A nanobody against a DUF2922 domain-containing protein

The target is a DUF2922 domain-containing protein from Eubacteriales. All structures and binding outcomes here are computed predictions, and none is measured.

Target sequence: MMKRLQMKFKCEDGKAYNMSLQNPKDGILAKDVKDAFNTILEKKLIVNKDGSEVNALEGAKIITTTTEVLF

Starting nanobody: QVQLVETGGGLVQTGGSLRLSCKASGRTLDAFGIGWFRQAPGKERDFVAKIVVKFGATTYADSVKGRFTISRDNASNMVYLLMNNLKPEDTAVYYCAALGFRNYDSDDAEDYDYWGQGTQVTVSS

Predicted starting complex, target first:
């Protein structure tokens, strides 16, 4: 079983900034993502390649992939 | 400003184990990226493992998958690298590194702004 945390942000210039993290811990809640976003915003932790800062959180999801081997 | 201090290096025989520790100070544990890199003599600095501390998200270099585990202590500013089944090719200076404010996640040493002084790991045959 493989998990990924996908978070979609938006920058000041209107461009999307997407983050995909492998093997996140169990039990991540929407609050945890919102708290991380508030830290990013307050401390200006993420800028895109054009120098535009992340300033909005558009969505987040946990993607779980399961492989069942039949042969 | 971030200060990183590695501990736990040493001499170990093939098949042995070590646990490296990295203490980060000068900013919160919720900084996104903490990584371990290593540099063998005459080689470039190679990615070993990283953790995005807020989410416990981990990534490993293929050469260490299944043998090394990166983890975080929620009660302290500590990140650990547990190294099991060590091989002579794991011999290197191991560095703890932190991403700067502009990056959240990277395998590339050039993206890391803060570095510890390194700890020597030597694996004898």
């Amino acid at each position: 079983m493989m998990k990924r945390l996908q978070m979609k942000f938006k920058c000041e210039d209107g461009k999307a900034y997407n983050m995909s993290l492998q093997n996140p811990k169990d039990g991540i809640l929407a609050k945890d993502v919102k708290d991380a976003f508030n830290t990013i915003l307050e401390k200006k932790l993420i800028v895109n390649k054009d120098g535009s800062e992340v300033n909005a959180l558009e969505g987040a999801k946990i993607i779980t992939t399961t492989t069942e081997v039949l042969f | 400003q971030v200060q990183l201090v590695e501990t736990g290096g040493g001499l170990v025989q093939t098949g042995g184990s070590l646990r490296l520790s990295c203490k980060a100070s000068g900013r919160t544990l919720d900084a996104f990226g903490i990584g371990w890199f290593r540099q063998a003599p005459g080689k470039e600095r190679d990615f070993v493992a990283k953790i995005v501390v807020k989410f416990g998200a981990t990534t490993y270099a293929d050469s260490v998958k299944g043998r090394f585990t990166i983890s975080r202590d929620n009660a302290s500013n500590m990140v650990y690298l547990l190294m099991n089944n060590l091989k002579p090719e794991d011999t290197a200076v191991y560095y703890c590194a932190a991403l700067g404010f502009r990056n959240y996640d990277s395998d590339d040493a050039e993206d890391y702004d803060y570095w510890g002084q390194g700890t020597q790991v030597t694996v004898s045959s």

Numbering runs sequentially along each chain, not by an antibody scheme. In the starting design, CDR2 sets Phe55 among target strand residues Leu5, Met7 and Leu21, with Ile28, Asp32 and helical Val33 and Ala36 completing the site. Binder Val52 and Ala57 also meet target Leu21, Lys54 lies against target Asp32, and the backbone hydrogen-bonds to target Gln22, Asn23 and Lys25.

In CDR1, Phe32 touches target Ile40 and Leu45. In CDR3, Phe101 rests on target Leu45, Tyr104 spans target Tyr17, Met19 and Leu21, and Asp105 adjoins that same Leu21. Each variant is made from, and compared with, the best design so far, called the template.

1. In silico, F55I/F101N/D105L should lower affinity sharply. No reliable pose emerges, so the new contacts are unknown. Removing aromatic rings from both the target's Leu21 site and its Leu45 loop plausibly costs nonpolar packing.

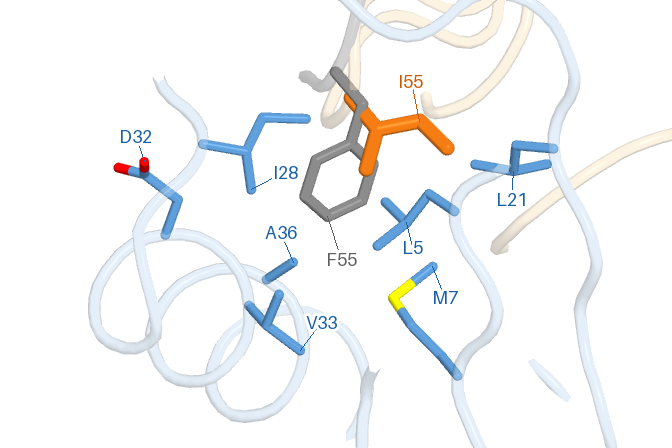
F55I overlaid on the template pose near target Leu5, Met7 and Leu21, with the old side chain gray, the new orange and target residues blue. The close-ups each come from a single predicted structure, whose polar contacts are dashed; only those that persist from model to model count as bonds in the text.

2. The K54W/F55I/F101L variant may well bind far less tightly than the template, and its placement is uncertain. Both phenylalanines give way to smaller nonpolar residues, hinting that hydrophobicity alone is insufficient, though the bulky Trp54 could also interfere.

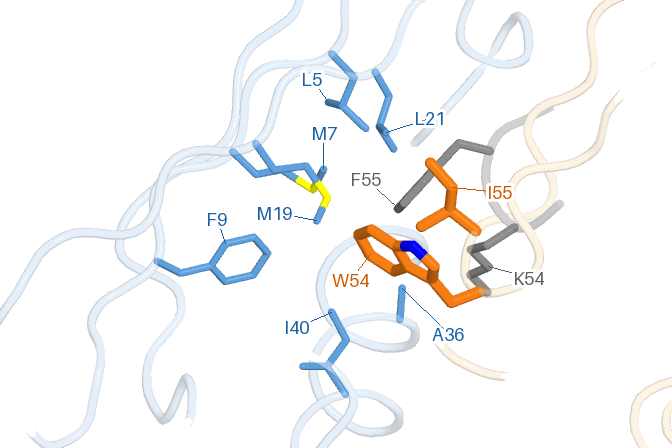
F55I and K54W with target Leu5, Met7, Leu21, Ala36 and Ile40.

3. With T59I/R102V/Y104M, the binder is predicted to bind more loosely. Thr59 and Arg102 only graze the target in the template, whereas Tyr104 covers a strand. Without a dependable new pose, the cause stays open.

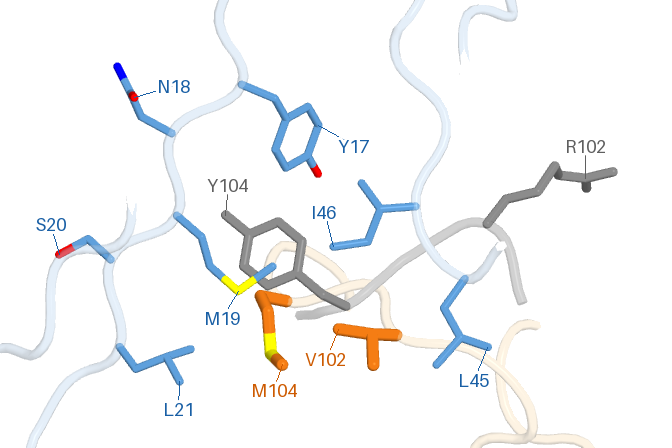
Y104M and R102V with target Tyr17, Met19, Leu21 and Leu45.

4. For A57S/Y104W, the predicted outcome is little change in affinity. The Ser57 hydroxyl adds a hydrogen bond to the target's Gln22 backbone, while Trp104 trades target Tyr17 for Ile40 and Ile46. These contacts bring no evident net benefit, and the template stays.

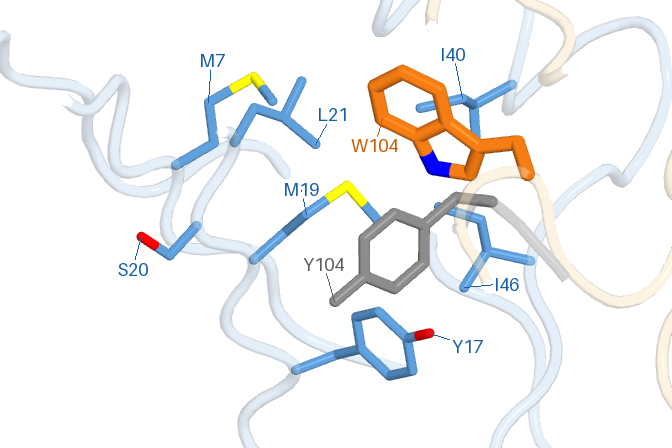
Y104W with target Tyr17, Met19, Leu21, Ile40 and Ile46.

5. V53W/A57S roughly matches the template in predicted binding. Trp53 reaches target Ala36 and Ile40 where valine has no steady contact, and Ser57 again bonds to target Gln22. CDR3 gains a bond to target Ser20 but loses some strand packing, which may offset the gains. Neither edit is kept.

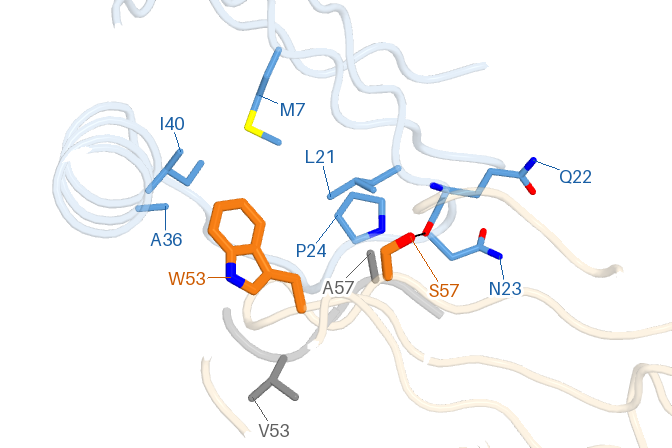
A57S and V53W with target Leu21, Gln22, Ala36 and Ile40.

6. Per the model, binding after V52A/A57Y moves steeply downward, with no trustworthy pose. Both original residues touch target Leu21, so shrinking one may leave a gap while enlarging the other may crowd the strand.

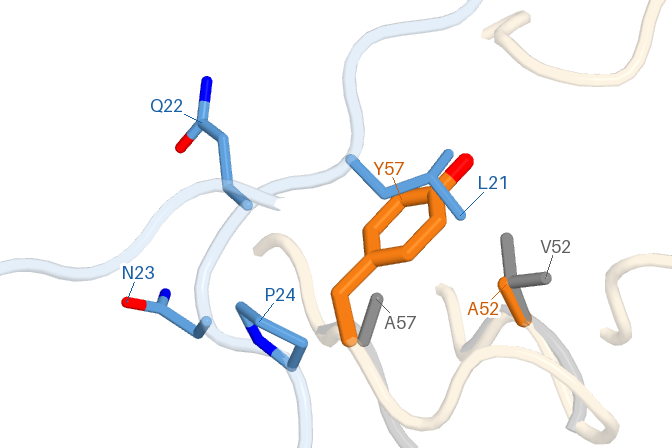
A57Y and V52A overlaid on the template pose beside target Leu21 through Pro24.

7. In silico, A57S/F101W should raise affinity greatly. Where Phe101 meets only target Leu45, Trp101 also reaches target Met19, Ile40 and Ile46, and its backbone bonds to target Tyr17. The larger ring appears to bridge strand, helix and loop. Ser57 bonds to the target's Gln22 backbone, and binder Asp30 gains a salt bridge with target Lys43. Neither edit is tested alone, and both enter the template.

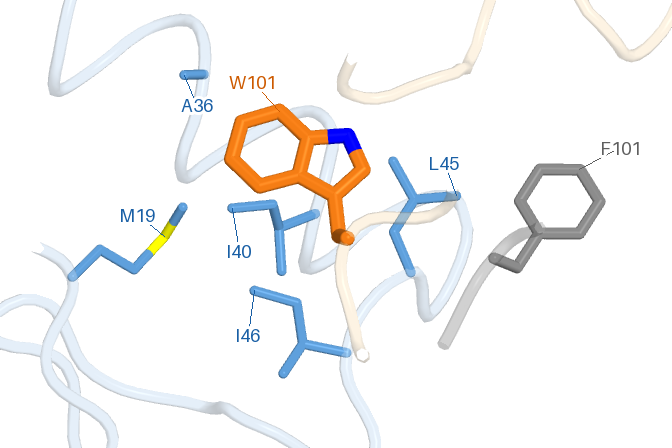
F101W with target Met19, Ile40, Leu45 and Ile46, the old binder overlaid on the new pose.

8. The K54G/W101P/Y112W variant may well bind much less tightly than the template. Pro101 retains only target Leu45, Gly54 gives up packing against target Asp32 and Ala36, and CDR3 position 112 has no steady contact either way. Thinner packing in both loops is a likely explanation.

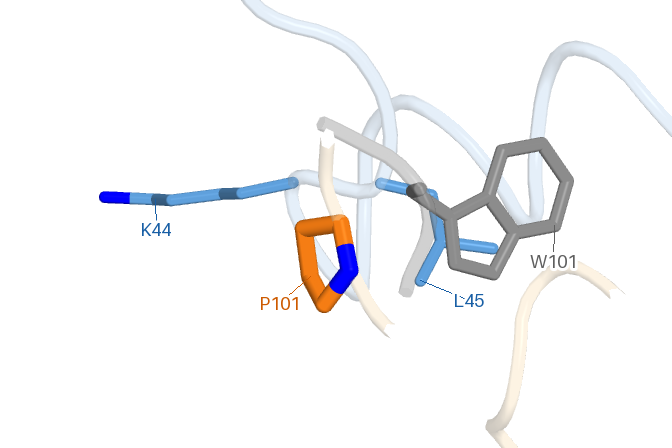
W101P with target Lys44 and Leu45, the old binder overlaid on the new pose.

9. With F55Y/G56F/S57Y, the binder is expected to bind far more loosely, and it cannot be placed with confidence. A hydroxyl at position 55 may suit its largely nonpolar site poorly, and two added rings may crowd CDR2.

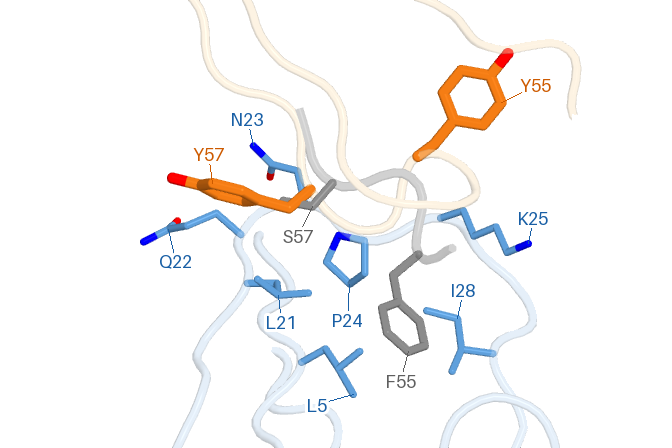
F55Y and S57Y overlaid on the template pose near target Leu5, Leu21, Gln22 and Ile28.

10. For S57G/R102A, the predicted outcome is a gain of affinity. Gly57 loses the bond to target Gln22, and Ala102 loses one to target Val47 while keeping its backbone bond to target Tyr17. Binder Tyr104 gains packing against Tyr17 and a bond to the target's Ser20 backbone, so smaller side chains may let the loops settle differently. This becomes the template.

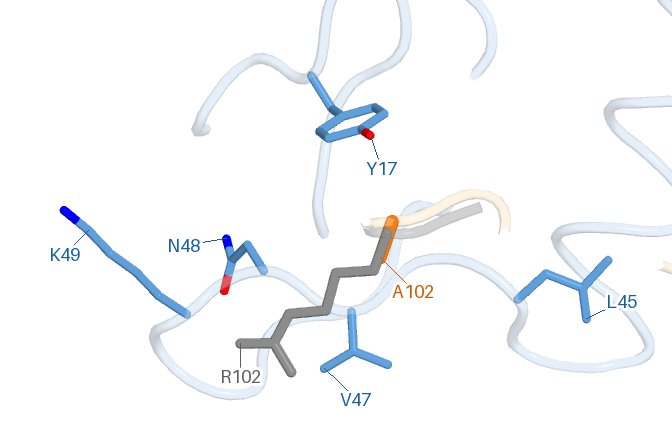
R102A with target Tyr17, Leu45, Val47 and Lys49.

11. K54P/G57S falls far below the template in predicted binding. Ser57 restores its bond to target Gln22, but Pro54 loses the backbone bond to target Lys25 and the packing against target Asp32. Proline restricts the backbone and lacks an amide hydrogen, which may disturb this turn.

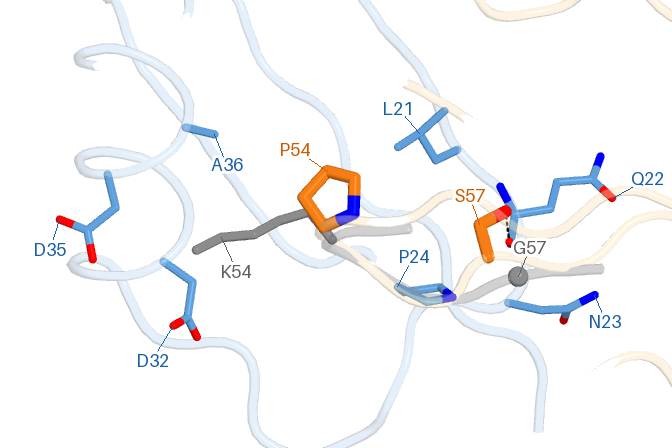
G57S and K54P with target Gln22, Asp32 and Ala36.

12. Per the model, binding after K54L/G57S/Y104V moves upward. Leu54 exchanges lysine's contacts for target Ala36, Thr39 and Ile40, a helix face suited to an aliphatic side chain. Ser57 touches target Leu21 and bonds to Gln22, while binder Thr58 gains backbone bonds with target Asn23. Val104 surrenders most of tyrosine's strand contact, apparently outweighed by the CDR2 gains. All three edits join the template.

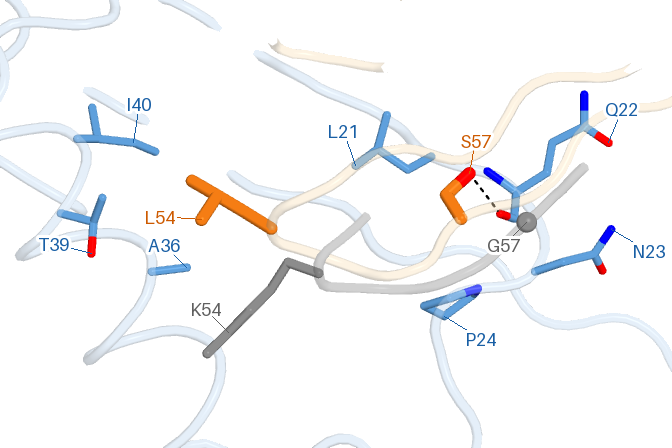
K54L and G57S with target Leu21, Gln22, Ala36, Thr39 and Ile40.

13. In silico, G56F/T59Y/W101F should lower affinity severely. No credible pose results. Rings replace two small residues that skim the target's Gln22 to Lys25 stretch, and Phe101 may cover less of target Ile40 and Ile46 than tryptophan does.

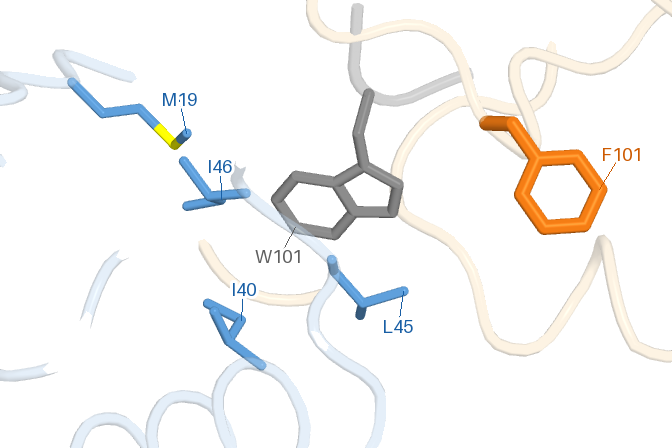
W101F overlaid on the template pose near target Met19, Ile40, Leu45 and Ile46.

14. The F32L/G56D variant may well bind far less tightly than the template. Leu32 loses phenylalanine's contact with target Met19, and Asp56 merely brushes target Asn23. Binder Leu54 shifts from the target's Ala36 and Ile40 to Met19 and Leu21, suggesting that CDR2 is displaced.

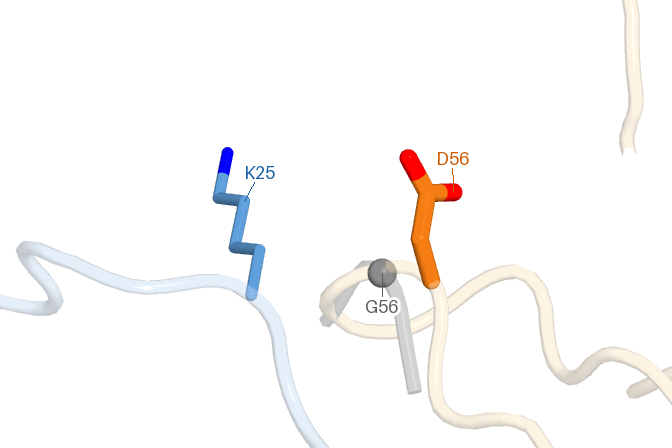
G56D beside target Lys25.

15. With S57M/V104Y/D105I, the binder is predicted to bind much more loosely, in no well-defined pose. Methionine cannot reproduce serine's bond to target Gln22 and needs more room. Tyr104 is tolerated in earlier templates, but the effects of the CDR3 edits cannot be separated here.

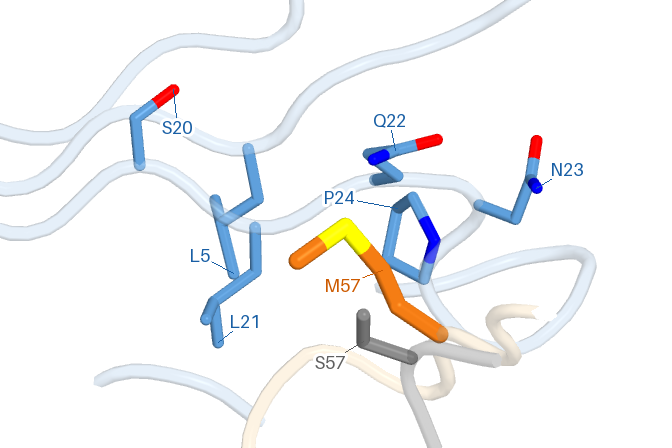
S57M overlaid on the template pose near target Leu21, Gln22 and Asn23.

16. For L54P/F55I/T58G, the predicted outcome is a large loss of affinity. The pose is unresolved, but the edits plausibly disturb three supports together: Leu54 on the target helix, Phe55 between helix and strands, and the Thr58 backbone beside target Asn23.

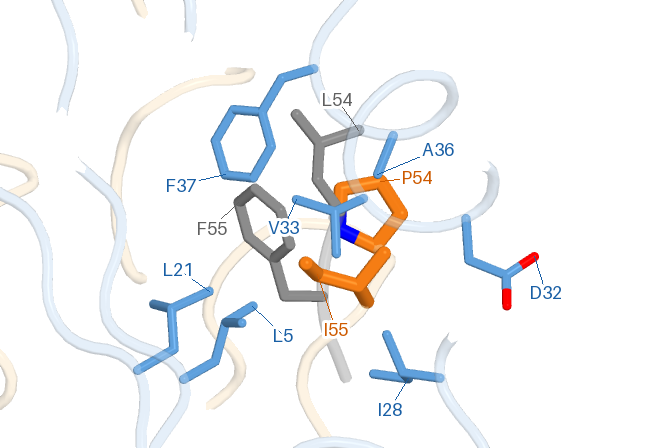
F55I and L54P with target Leu5, Leu21, Val33 and Ala36.

17. G56L/S57Q greatly underperforms the template in modelled binding and yields no convincing pose. Gly56 and Ser57 lie close along the target's Leu21 to Lys25 segment, where longer side chains probably lack space.

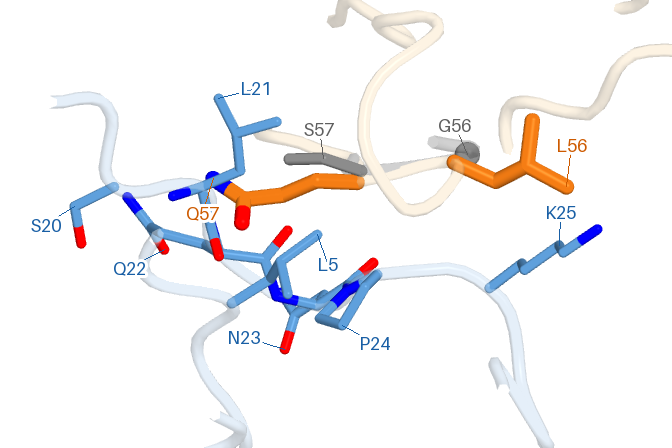
S57Q and G56L overlaid on the template pose along target Ser20 through Lys25.

18. Per the model, binding after V52L/G56Q moves far downward. Although larger than valine, Leu52 scarcely reaches target Leu21, and Gln56 only grazes target Asn23. Binder Phe55 loses Leu21, and Leu54 shifts as in variant 14. Both variants replace Gly56, hinting that the loop's shape depends on glycine.

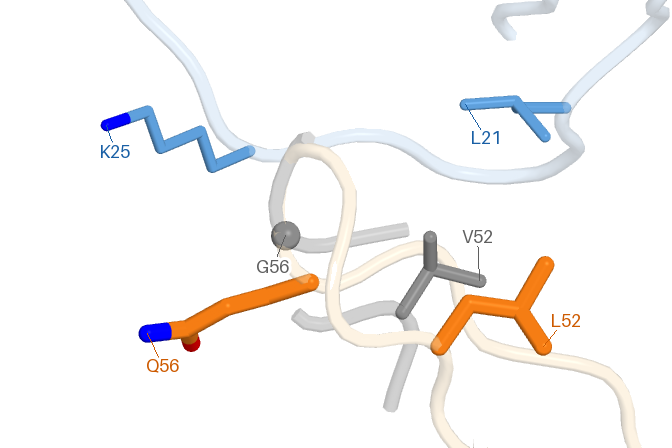
G56Q and V52L with target Leu21 and Lys25.

19. In silico, L54F/W101F should lower affinity markedly. Phe54 keeps target Ala36 and Ile40 but loses Thr39, while Phe101 holds only target Leu45. Binder Thr58 also loses a bond to target Asn23. Renewed Phe55 contacts with target Ile28, Asp32 and Val33 apparently fail to compensate.

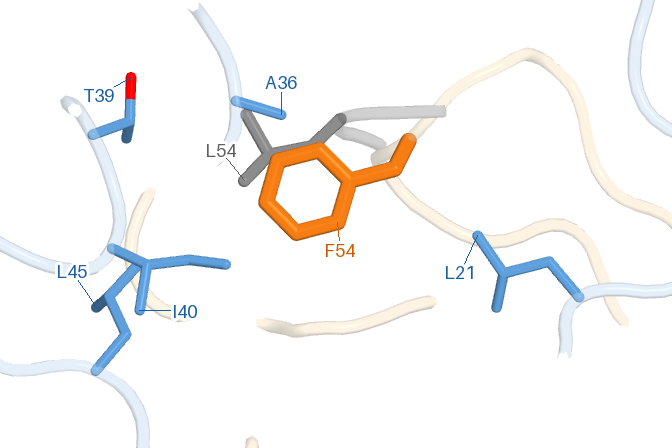
L54F with target Ala36, Thr39 and Ile40.

The best design overall is variant 12, which carries K54L/A57S/F101W/R102A/Y104V relative to the start and is predicted to bind far better.

Final sequence: QVQLVETGGGLVQTGGSLRLSCKASGRTLDAFGIGWFRQAPGKERDFVAKIVVLFGSTTYADSVKGRFTISRDNASNMVYLLMNNLKPEDTAVYYCAALGWANVDSDDAEDYDYWGQGTQVTVSS

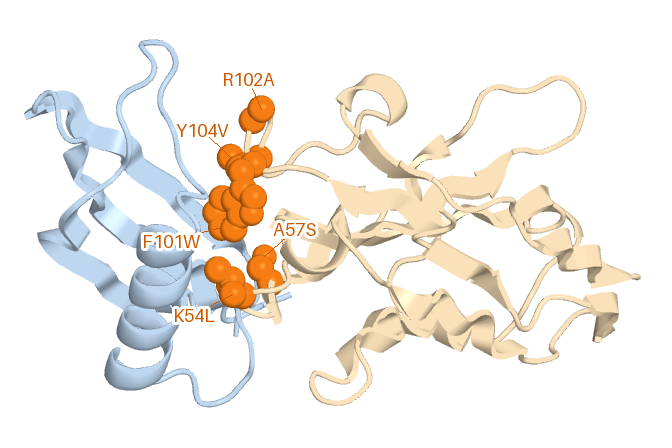
The final complex, with the target pale blue, the binder pale orange and side chains that differ from the start as orange spheres.

The predictions favor a binder that covers the nonpolar surface between the target's strands and helix. Phe55 sits against target Leu5, Met7, Leu21 and Ala36, aliphatic Leu54 lies on the helix, and the broad ring of Trp101 covers target Ile40, Leu45 and Ile46. Binder Phe32 and Val52 add strand packing, and Asp30 pairs with target Lys43. Along target Gln22 and Asn23, the preference is for a close approach, with glycine at binder position 56, a small residue such as serine at 57, and backbone hydrogen bonds from Thr58. Positions 102 and 104 need not be large.

The predictions disfavor bulk at 56 or 57, proline at 54, replacing Phe55 and shrinking Trp101. Because every variant combines edits, these preferences are inferences from recurring patterns.